The target is an acyl carrier protein from an unclassified Paenibacillus.

Target sequence: MDHNKIDSVLKPILLEVMREGTNIDEIREDTDLINDLALDSILIVNLFAELEEEFRISIRAKDLEQPILKEYRYLKQFVMEKISDDDGMAD

Starting minibinder: PSRIERLLELEIMLIKFMLKNKNVEEAERHYNAVKRIAKEMGLEEELKEFEKEAEEAFEEARKQ

A model of the two together, with the target as the first chain:
Amino acid sequence: MDHNKIDSVLKPILLEVMREGTNIDEIREDTDLINDLALDSILIVNLFAELEEEFRISIRAKDLEQPILKEYRYLKQFVMEKISDDDGMAD
Amino acid sequence: PSRIERLLELEIMLIKFMLKNKNVEEAERHYNAVKRIAKEMGLEEELKEFEKEAEEAFEEARKQ
Repeated sequence: MDHNKIDSVLKPILLEVMREGTNIDEIREDTDLINDLALDSILIVNLFAELEEEFRISIRAKDLEQPILKEYRYLKQFVMEKISDDDGMAD
Repeated sequence: PSRIERLLELEIMLIKFMLKNKNVEEAERHYNAVKRIAKEMGLEEELKEFEKEAEEAFEEARKQ
């Protein structure tokens, strides 16, 4: 999945998880998902579940050791790496 | 697993991560929030296993 196509899937998922009407234009490469978008722990779990279902990936405890919510580009890179990892055991 | 079952698994994962990082108060607030939301959704049966796993994680963290 190329870079532009992943934005077209990932950004709507983020917007759907957020309770407020956040504009898609507020999600930039360096957007801090926790502080800029006010993503709390309940919304984080909802986001993870949506990502697992959409991309058929599995989020593990060790993945949380990386700052994947610190910036949008880190979350995007994480999803792309998980897709290409093709674990096969995840779902 | 069903979406509800997977969501509760992810909740346990996040609680354990918070406890590993010594964020005990945050883990407790999250745990209580999950229980409240699940009860509002009528998920009392699913909560039983979640509560058992979460309480074990809190007990284990107190030993560390």

All structures and binding changes here are computed predictions, not measurements.

## Design 1: L14G and L43A

Binder L14, on helix 1, rests against target S41 and V45, while binder L43, on helix 3, has no steady target contact. Would you keep the L14G/L43A variant or drop it?

Drop it; predicted binding suffers badly, and the binder cannot be placed with confidence. Glycine removes a nonpolar side chain and may loosen the helix, though neither mutation is tested alone.

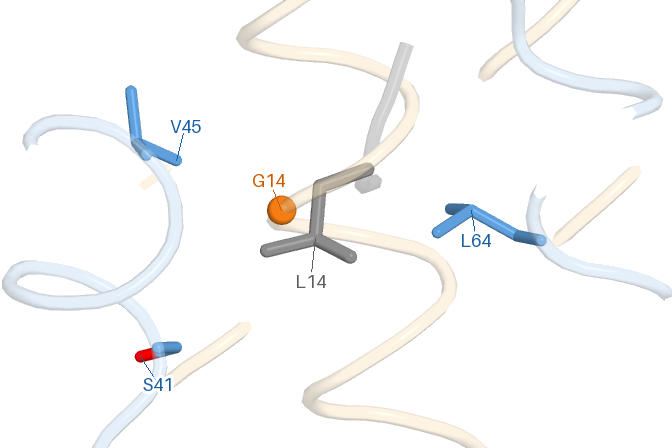
L14G with target S41, V45 and L64; the old side chain is gray, the new one orange and target residues blue. In every panel, a dashed line is a polar contact in that particular model; some don't hold up in repeat predictions, and the text doesn't count them.

## Design 2: L10Y

Binder L10, on helix 1, sits against target V45, F48 and A49. What is the expected affinity change for L10Y?

A large decrease. No reliable bound arrangement emerges, perhaps because tyrosine's ring and hydroxyl are too bulky and polar for this hydrophobic patch.

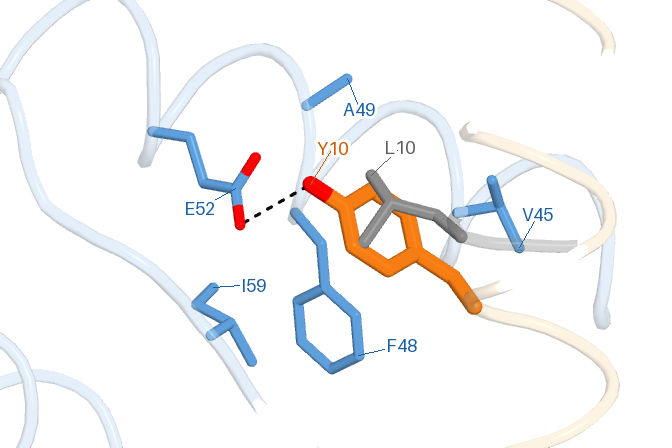
L10Y with target V45, F48, A49, E52 and I59.

## Design 3: E11H

Binder E11, on helix 1, lies against target V45. Is E11H predicted to improve on the starting design?

Yes, greatly, and it is carried forward. H11 still touches target V45. On binder helix 2, E26 gains a hydrogen bond to target S41, and R29 gains a salt bridge to target D40 and contact with I42. Binder M13 and L14 lose target I59 and S41, respectively. Removing a negative charge beside a nonpolar patch on an acidic target may let the binder settle better.

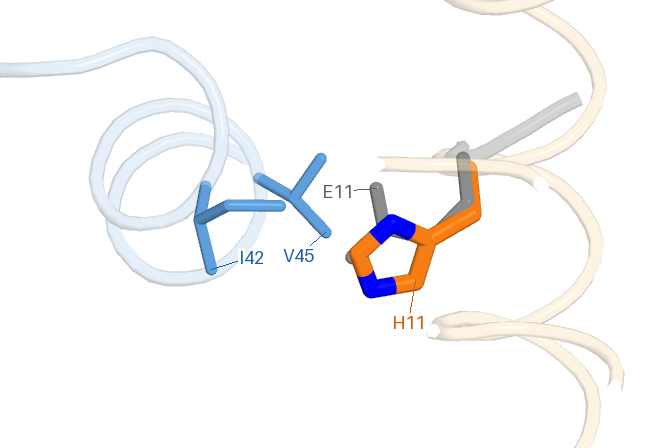
E11H with target I42 and V45.

## Design 4: E56K

Binder E56, on helix 3, makes no steady target contact. What would you predict E56K does to target engagement?

Probably nothing, and it is not kept. Lysine finds no steady partner either, so the charge reversal seems too remote to matter.

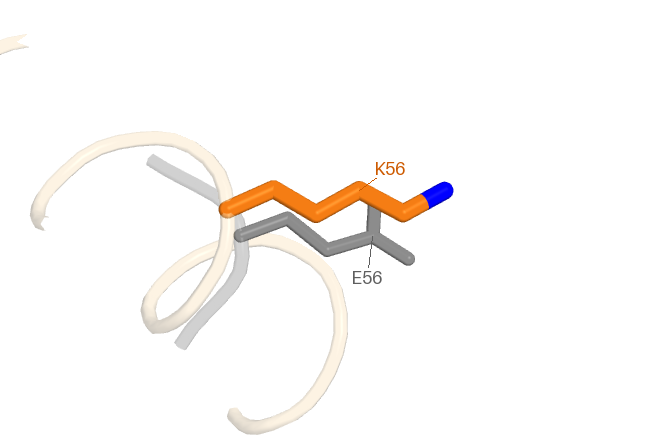
E56K, with no target residue near enough to draw.

## Design 5: M13F and F17L

On binder helix 1, M13 touches target R60, A61 and L64, and binder F17 also touches that leucine. If you introduce M13F and F17L, does binding go down?

No, predicted binding holds about steady, and neither is kept. The binder shifts: its F13 retains target A61 and L64, while its L17 has no steady contact. Binder R3, R6 and L10 each lose an interaction, but new contacts, including binder P1 and R6 with target R60, may compensate.

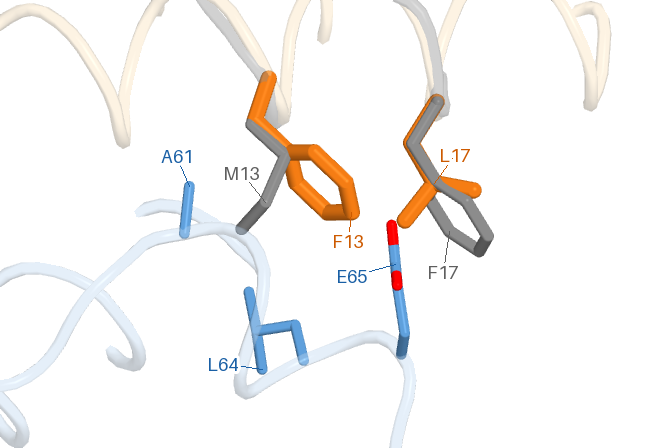
M13F and F17L with target A61, L64 and E65, the old binder overlaid on the new pose.

## Design 6: A33E

Binder A33, on helix 2, has no steady target partner. Does A33E reduce affinity?

No, predicted affinity increases, and A33E joins E11H in the best design so far. The glutamate only grazes target I42, so the contacts do not explain the gain.

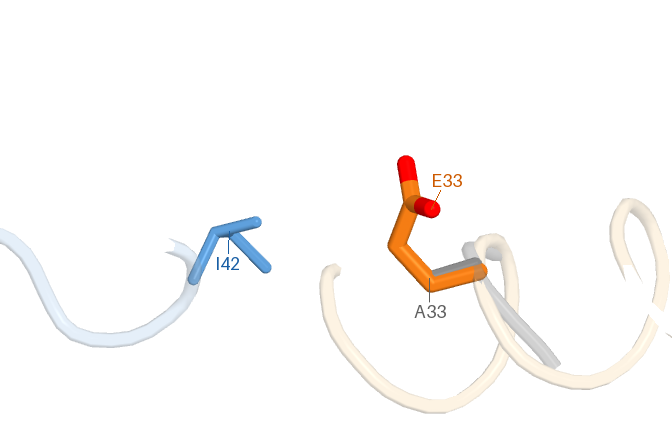
A33E with target I42.

## Design 7: L10I

Binder L10 covers target V45, F48 and A49. Would you keep L10I or drop it?

Either way; predicted binding hardly shifts, and leucine stays. Isoleucine reaches the same residues, although binder L14 loses target V45. An equally large aliphatic side chain appears to serve about as well.

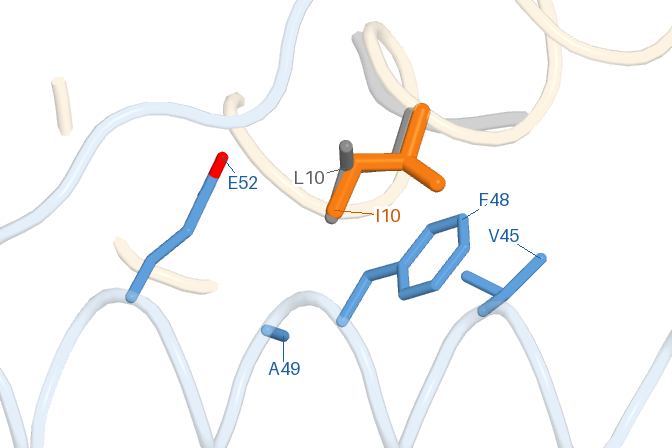
L10I with target V45, F48, A49 and E52.

## Design 8: R29E

Binder R29, on helix 2, forms a salt bridge with target D40. How is affinity expected to change with R29E?

It decreases. The glutamate merely brushes target S41 and I42, and binder E26 loses its hydrogen bond to target S41. Replacing an attractive charge pair with like charges is the likely cost.

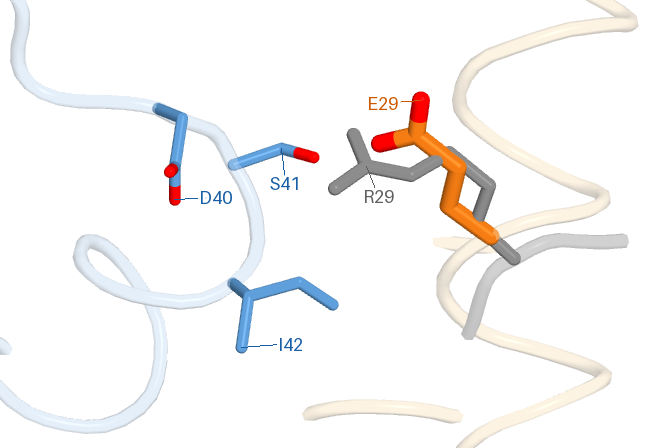
R29E with target D40, S41 and I42.

## Design 9: E26K

Binder E26, on helix 2, touches and hydrogen-bonds to target S41. Is E26K predicted to improve on the best design so far?

No, it is a step backward. Lysine makes no steady target contact, plausibly because it cannot accept a hydrogen bond from the serine hydroxyl as glutamate can.

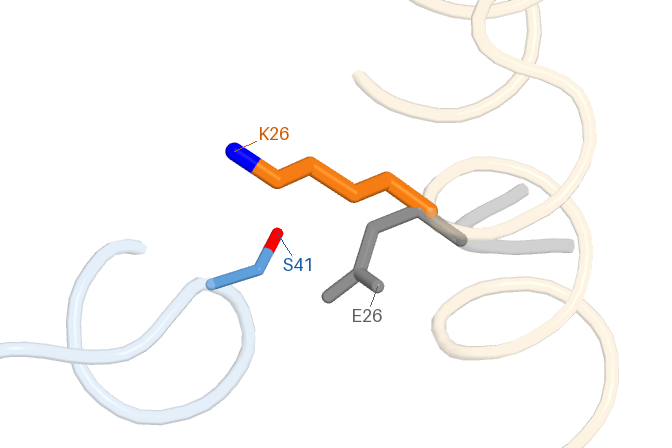
E26K with target S41.

## Design 10: H11F and R29E

Binder H11 touches target V45, and binder R29 pairs with target D40. What do you predict for target engagement with H11F and R29E together?

Probably much weaker engagement. Binder F11 contacts target I42 and V45, but the salt bridge disappears, as does binder E26's hydrogen bond to target S41. R29E alone costs less, which suggests that phenylalanine adds to the harm.

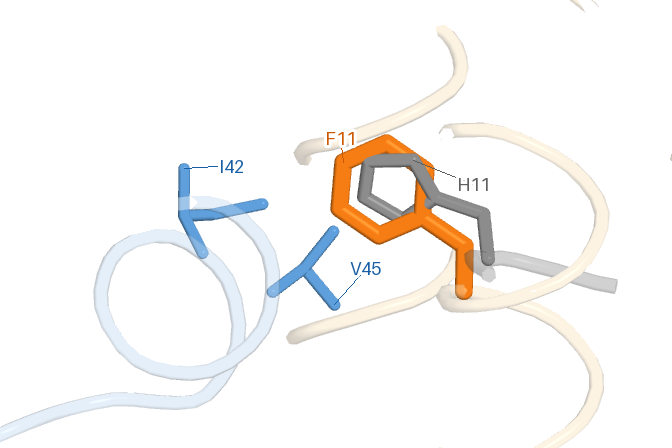
H11F with target I42 and V45.

## Design 11: H11Y

Binder H11 rests on target V45. If you introduce only H11Y, does binding go down?

Yes, predicted binding drops sharply. Tyrosine touches target I42 and V45, and other packing appears, yet binder E26 and R29 lose their polar links to target S41 and D40. As with phenylalanine, a ring larger than histidine's may disturb how helix 2 meets the target.

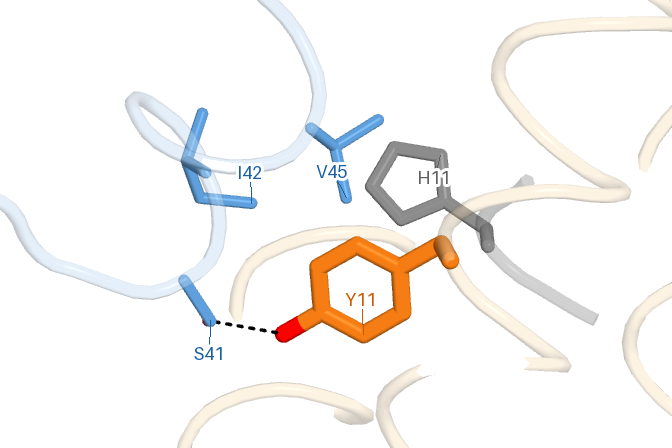
H11Y with target S41, I42 and V45.

## Design 12: H30L and I37M

On helix 2, binder H30 hydrogen-bonds to target S41 and lies against S41 and I42; binder I37 has no steady contact. Do H30L and I37M together reduce affinity?

Yes, modelled affinity falls steeply. Binder L30 keeps the packing but cannot make the hydrogen bond, M37 just skims target I42, and the salt bridge to target D40 goes. The lost polar links may be responsible, though this design cannot separate the mutations.

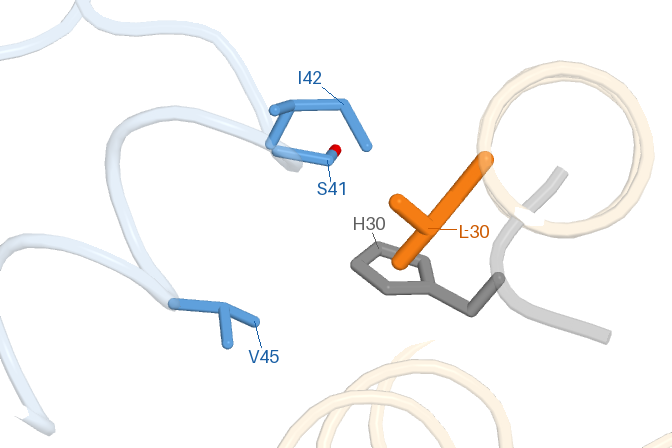
H30L with target S41, I42 and V45.

## Design 13: H30V

Binder H30, which contacts target S41 and I42, now changes alone. Would you keep H30V or drop it?

Drop it; predicted binding suffers greatly. Valine touches only target S41, without a hydrogen bond, and the salt bridge to target D40 is again lost. Both nonpolar replacements suggest that histidine's polar ring helps position helix 2.

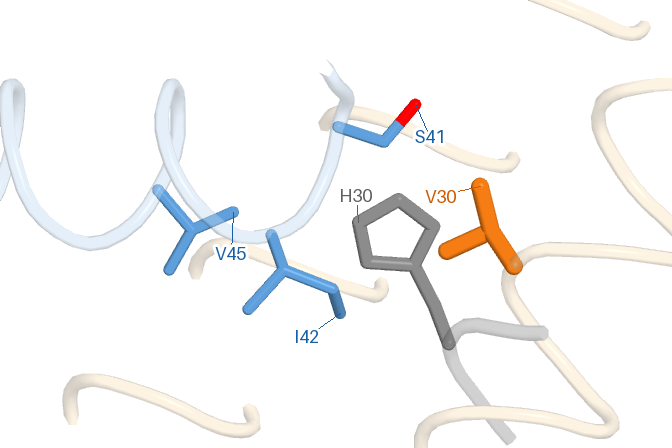
H30V with target S41, I42 and V45.

## Design 14: R6I and L14K

On helix 1, binder R6 forms a salt bridge with target E52 and a hydrogen bond to the target's I59 backbone. Binder L14 touches target V45. What affinity change is expected from R6I with L14K?

A large decrease, with no dependable placement of the binder. Isoleucine cannot make arginine's polar bonds, and lysine brings charge to a nonpolar surface; either or both could be responsible.

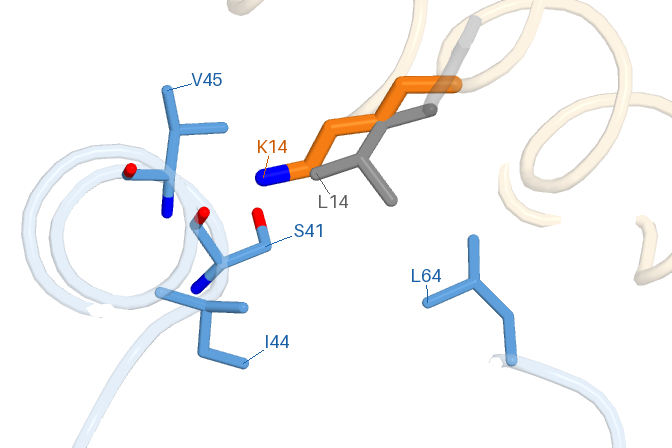
L14K with target S41, I44, V45 and L64, the variant overlaid on the earlier design's pose.

## Design 15: R6Y

Binder R6 links target E52 and the I59 backbone. Is R6Y predicted to be an improvement?

No, it is a large step backward. Tyrosine lies against target A49, E52 and E53 but makes neither polar link. Packing apparently cannot replace arginine's charge and hydrogen bonding at this acidic spot.

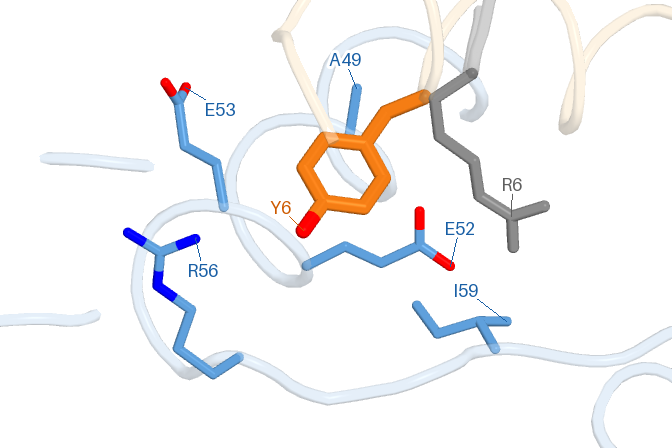
R6Y with target A49, E52, E53, R56 and I59.

## Design 16: L10Q

Binder L10 occupies the patch formed by target V45, F48 and A49. What do you predict for engagement with L10Q?

Probably far weaker engagement. No convincing bound position is found, likely because a polar amide is poorly suited to burial against these nonpolar residues.

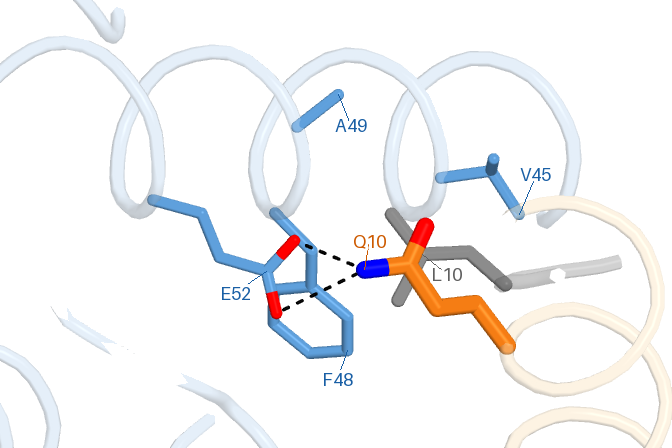
L10Q with target V45, F48, A49 and E52.

## Design 17: R3M

Binder R3, early in helix 1, touches target A49 and forms salt bridges with target E50 and E53. If you introduce R3M, does binding go down?

Yes, it is predicted to drop. Methionine makes only glancing contact with target A49 and E53. It is long but uncharged, so the lost salt bridges probably explain the decline.

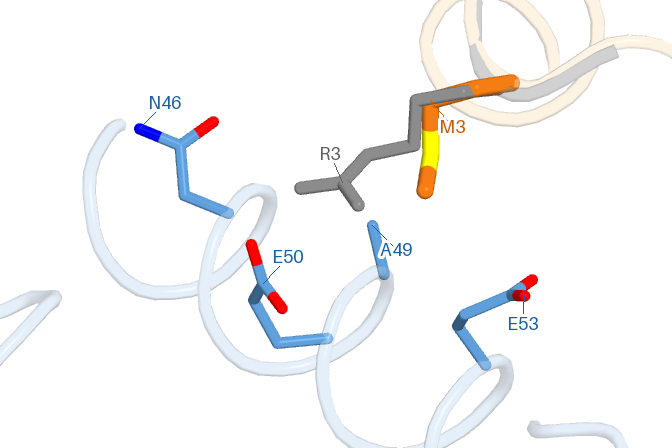
R3M with target N46, A49, E50 and E53.

## Design 18: L10V

Binder L10 spans target V45, F48 and A49. Does L10V reduce affinity?

Yes, predicted affinity decreases greatly. Valine keeps target V45 and F48 but misses A49, while binder L7 replaces binder L14 against target V45. Since isoleucine is tolerated, valine seems too small to fill the site.

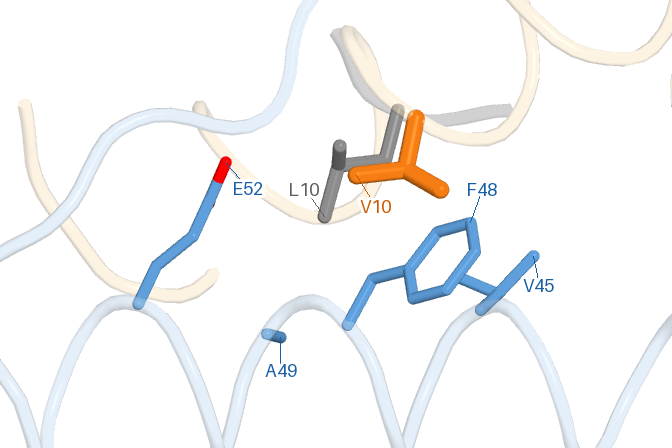
L10V with target V45, F48, A49 and E52.

## Design 19: M18H and M41K

Binder M18, on helix 1, scarcely reaches target S41, and binder M41, on helix 2, has no steady target contact. Would you keep the M18H/M41K variant or drop it?

Keep it; predicted binding improves. Binder H18 hydrogen-bonds to target S41 as binder E26 gives up that bond, while binder K41 finds no steady partner. Binder H11 and E33 gain packing against target I42, and binder L10 against target E52; binder R3 loses target A49. The new hydrogen bond may contribute, but neither mutation is tested alone.

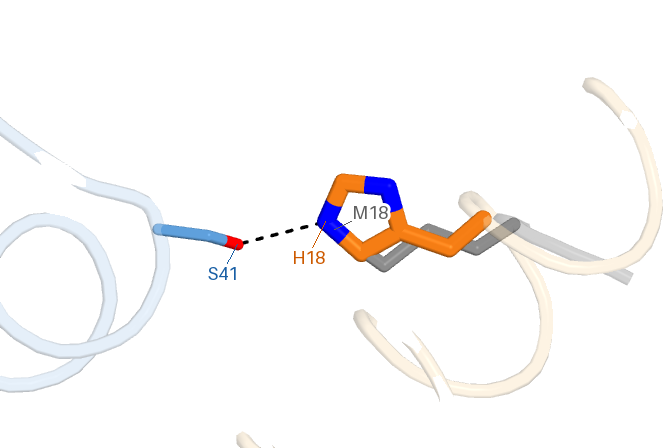
M18H with target S41.

## What the predictions favor

Design 19, carrying E11H, M18H, A33E and M41K, is the best overall. Its interface is confidently modelled, and it is predicted to bind far better than the start.

Final sequence: PSRIERLLELHIMLIKFHLKNKNVEEAERHYNEVKRIAKEKGLEEELKEFEKEAEEAFEEARKQ

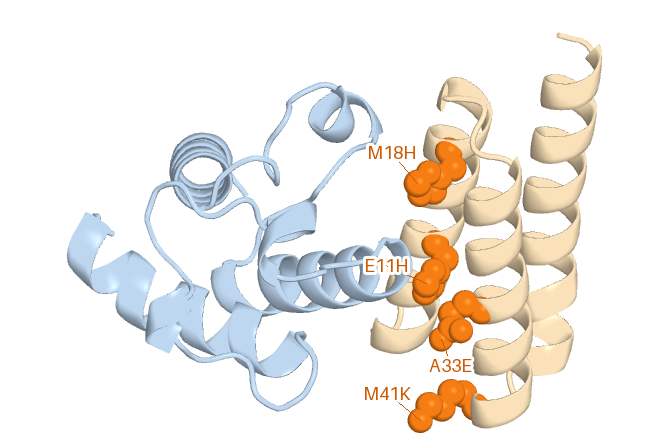
The final complex, with the target pale blue, the binder pale orange and side chains that differ from the start as orange spheres.

The predictions favor a nonpolar center on binder helix 1, where L10, M13, L14 and F17 cover the target surface around V45, F48, A49 and L64. Position 10 suits leucine or isoleucine; the smaller, polar and aromatic replacements all fare far worse. Leucine is the cautious choice at 14, which changes only alongside other mutations, while 13 and 17 tolerate the one nonpolar pair tried.

Around that center, they favor positive charges facing the target's acids: binder R3, R6 and R29 pair with target E50, E52 and D40, respectively. Target S41 appears to want hydrogen-bond partners, supplied by binder H30 together with E26 or H18. Near target I42, histidine is favored at binder position 11 and glutamate at 33, the latter for unclear reasons.

The predictions argue against glutamate or larger rings at binder position 11, charge reversals at 26 and 29, and trading salt bridges or hydrogen bonds for packing alone.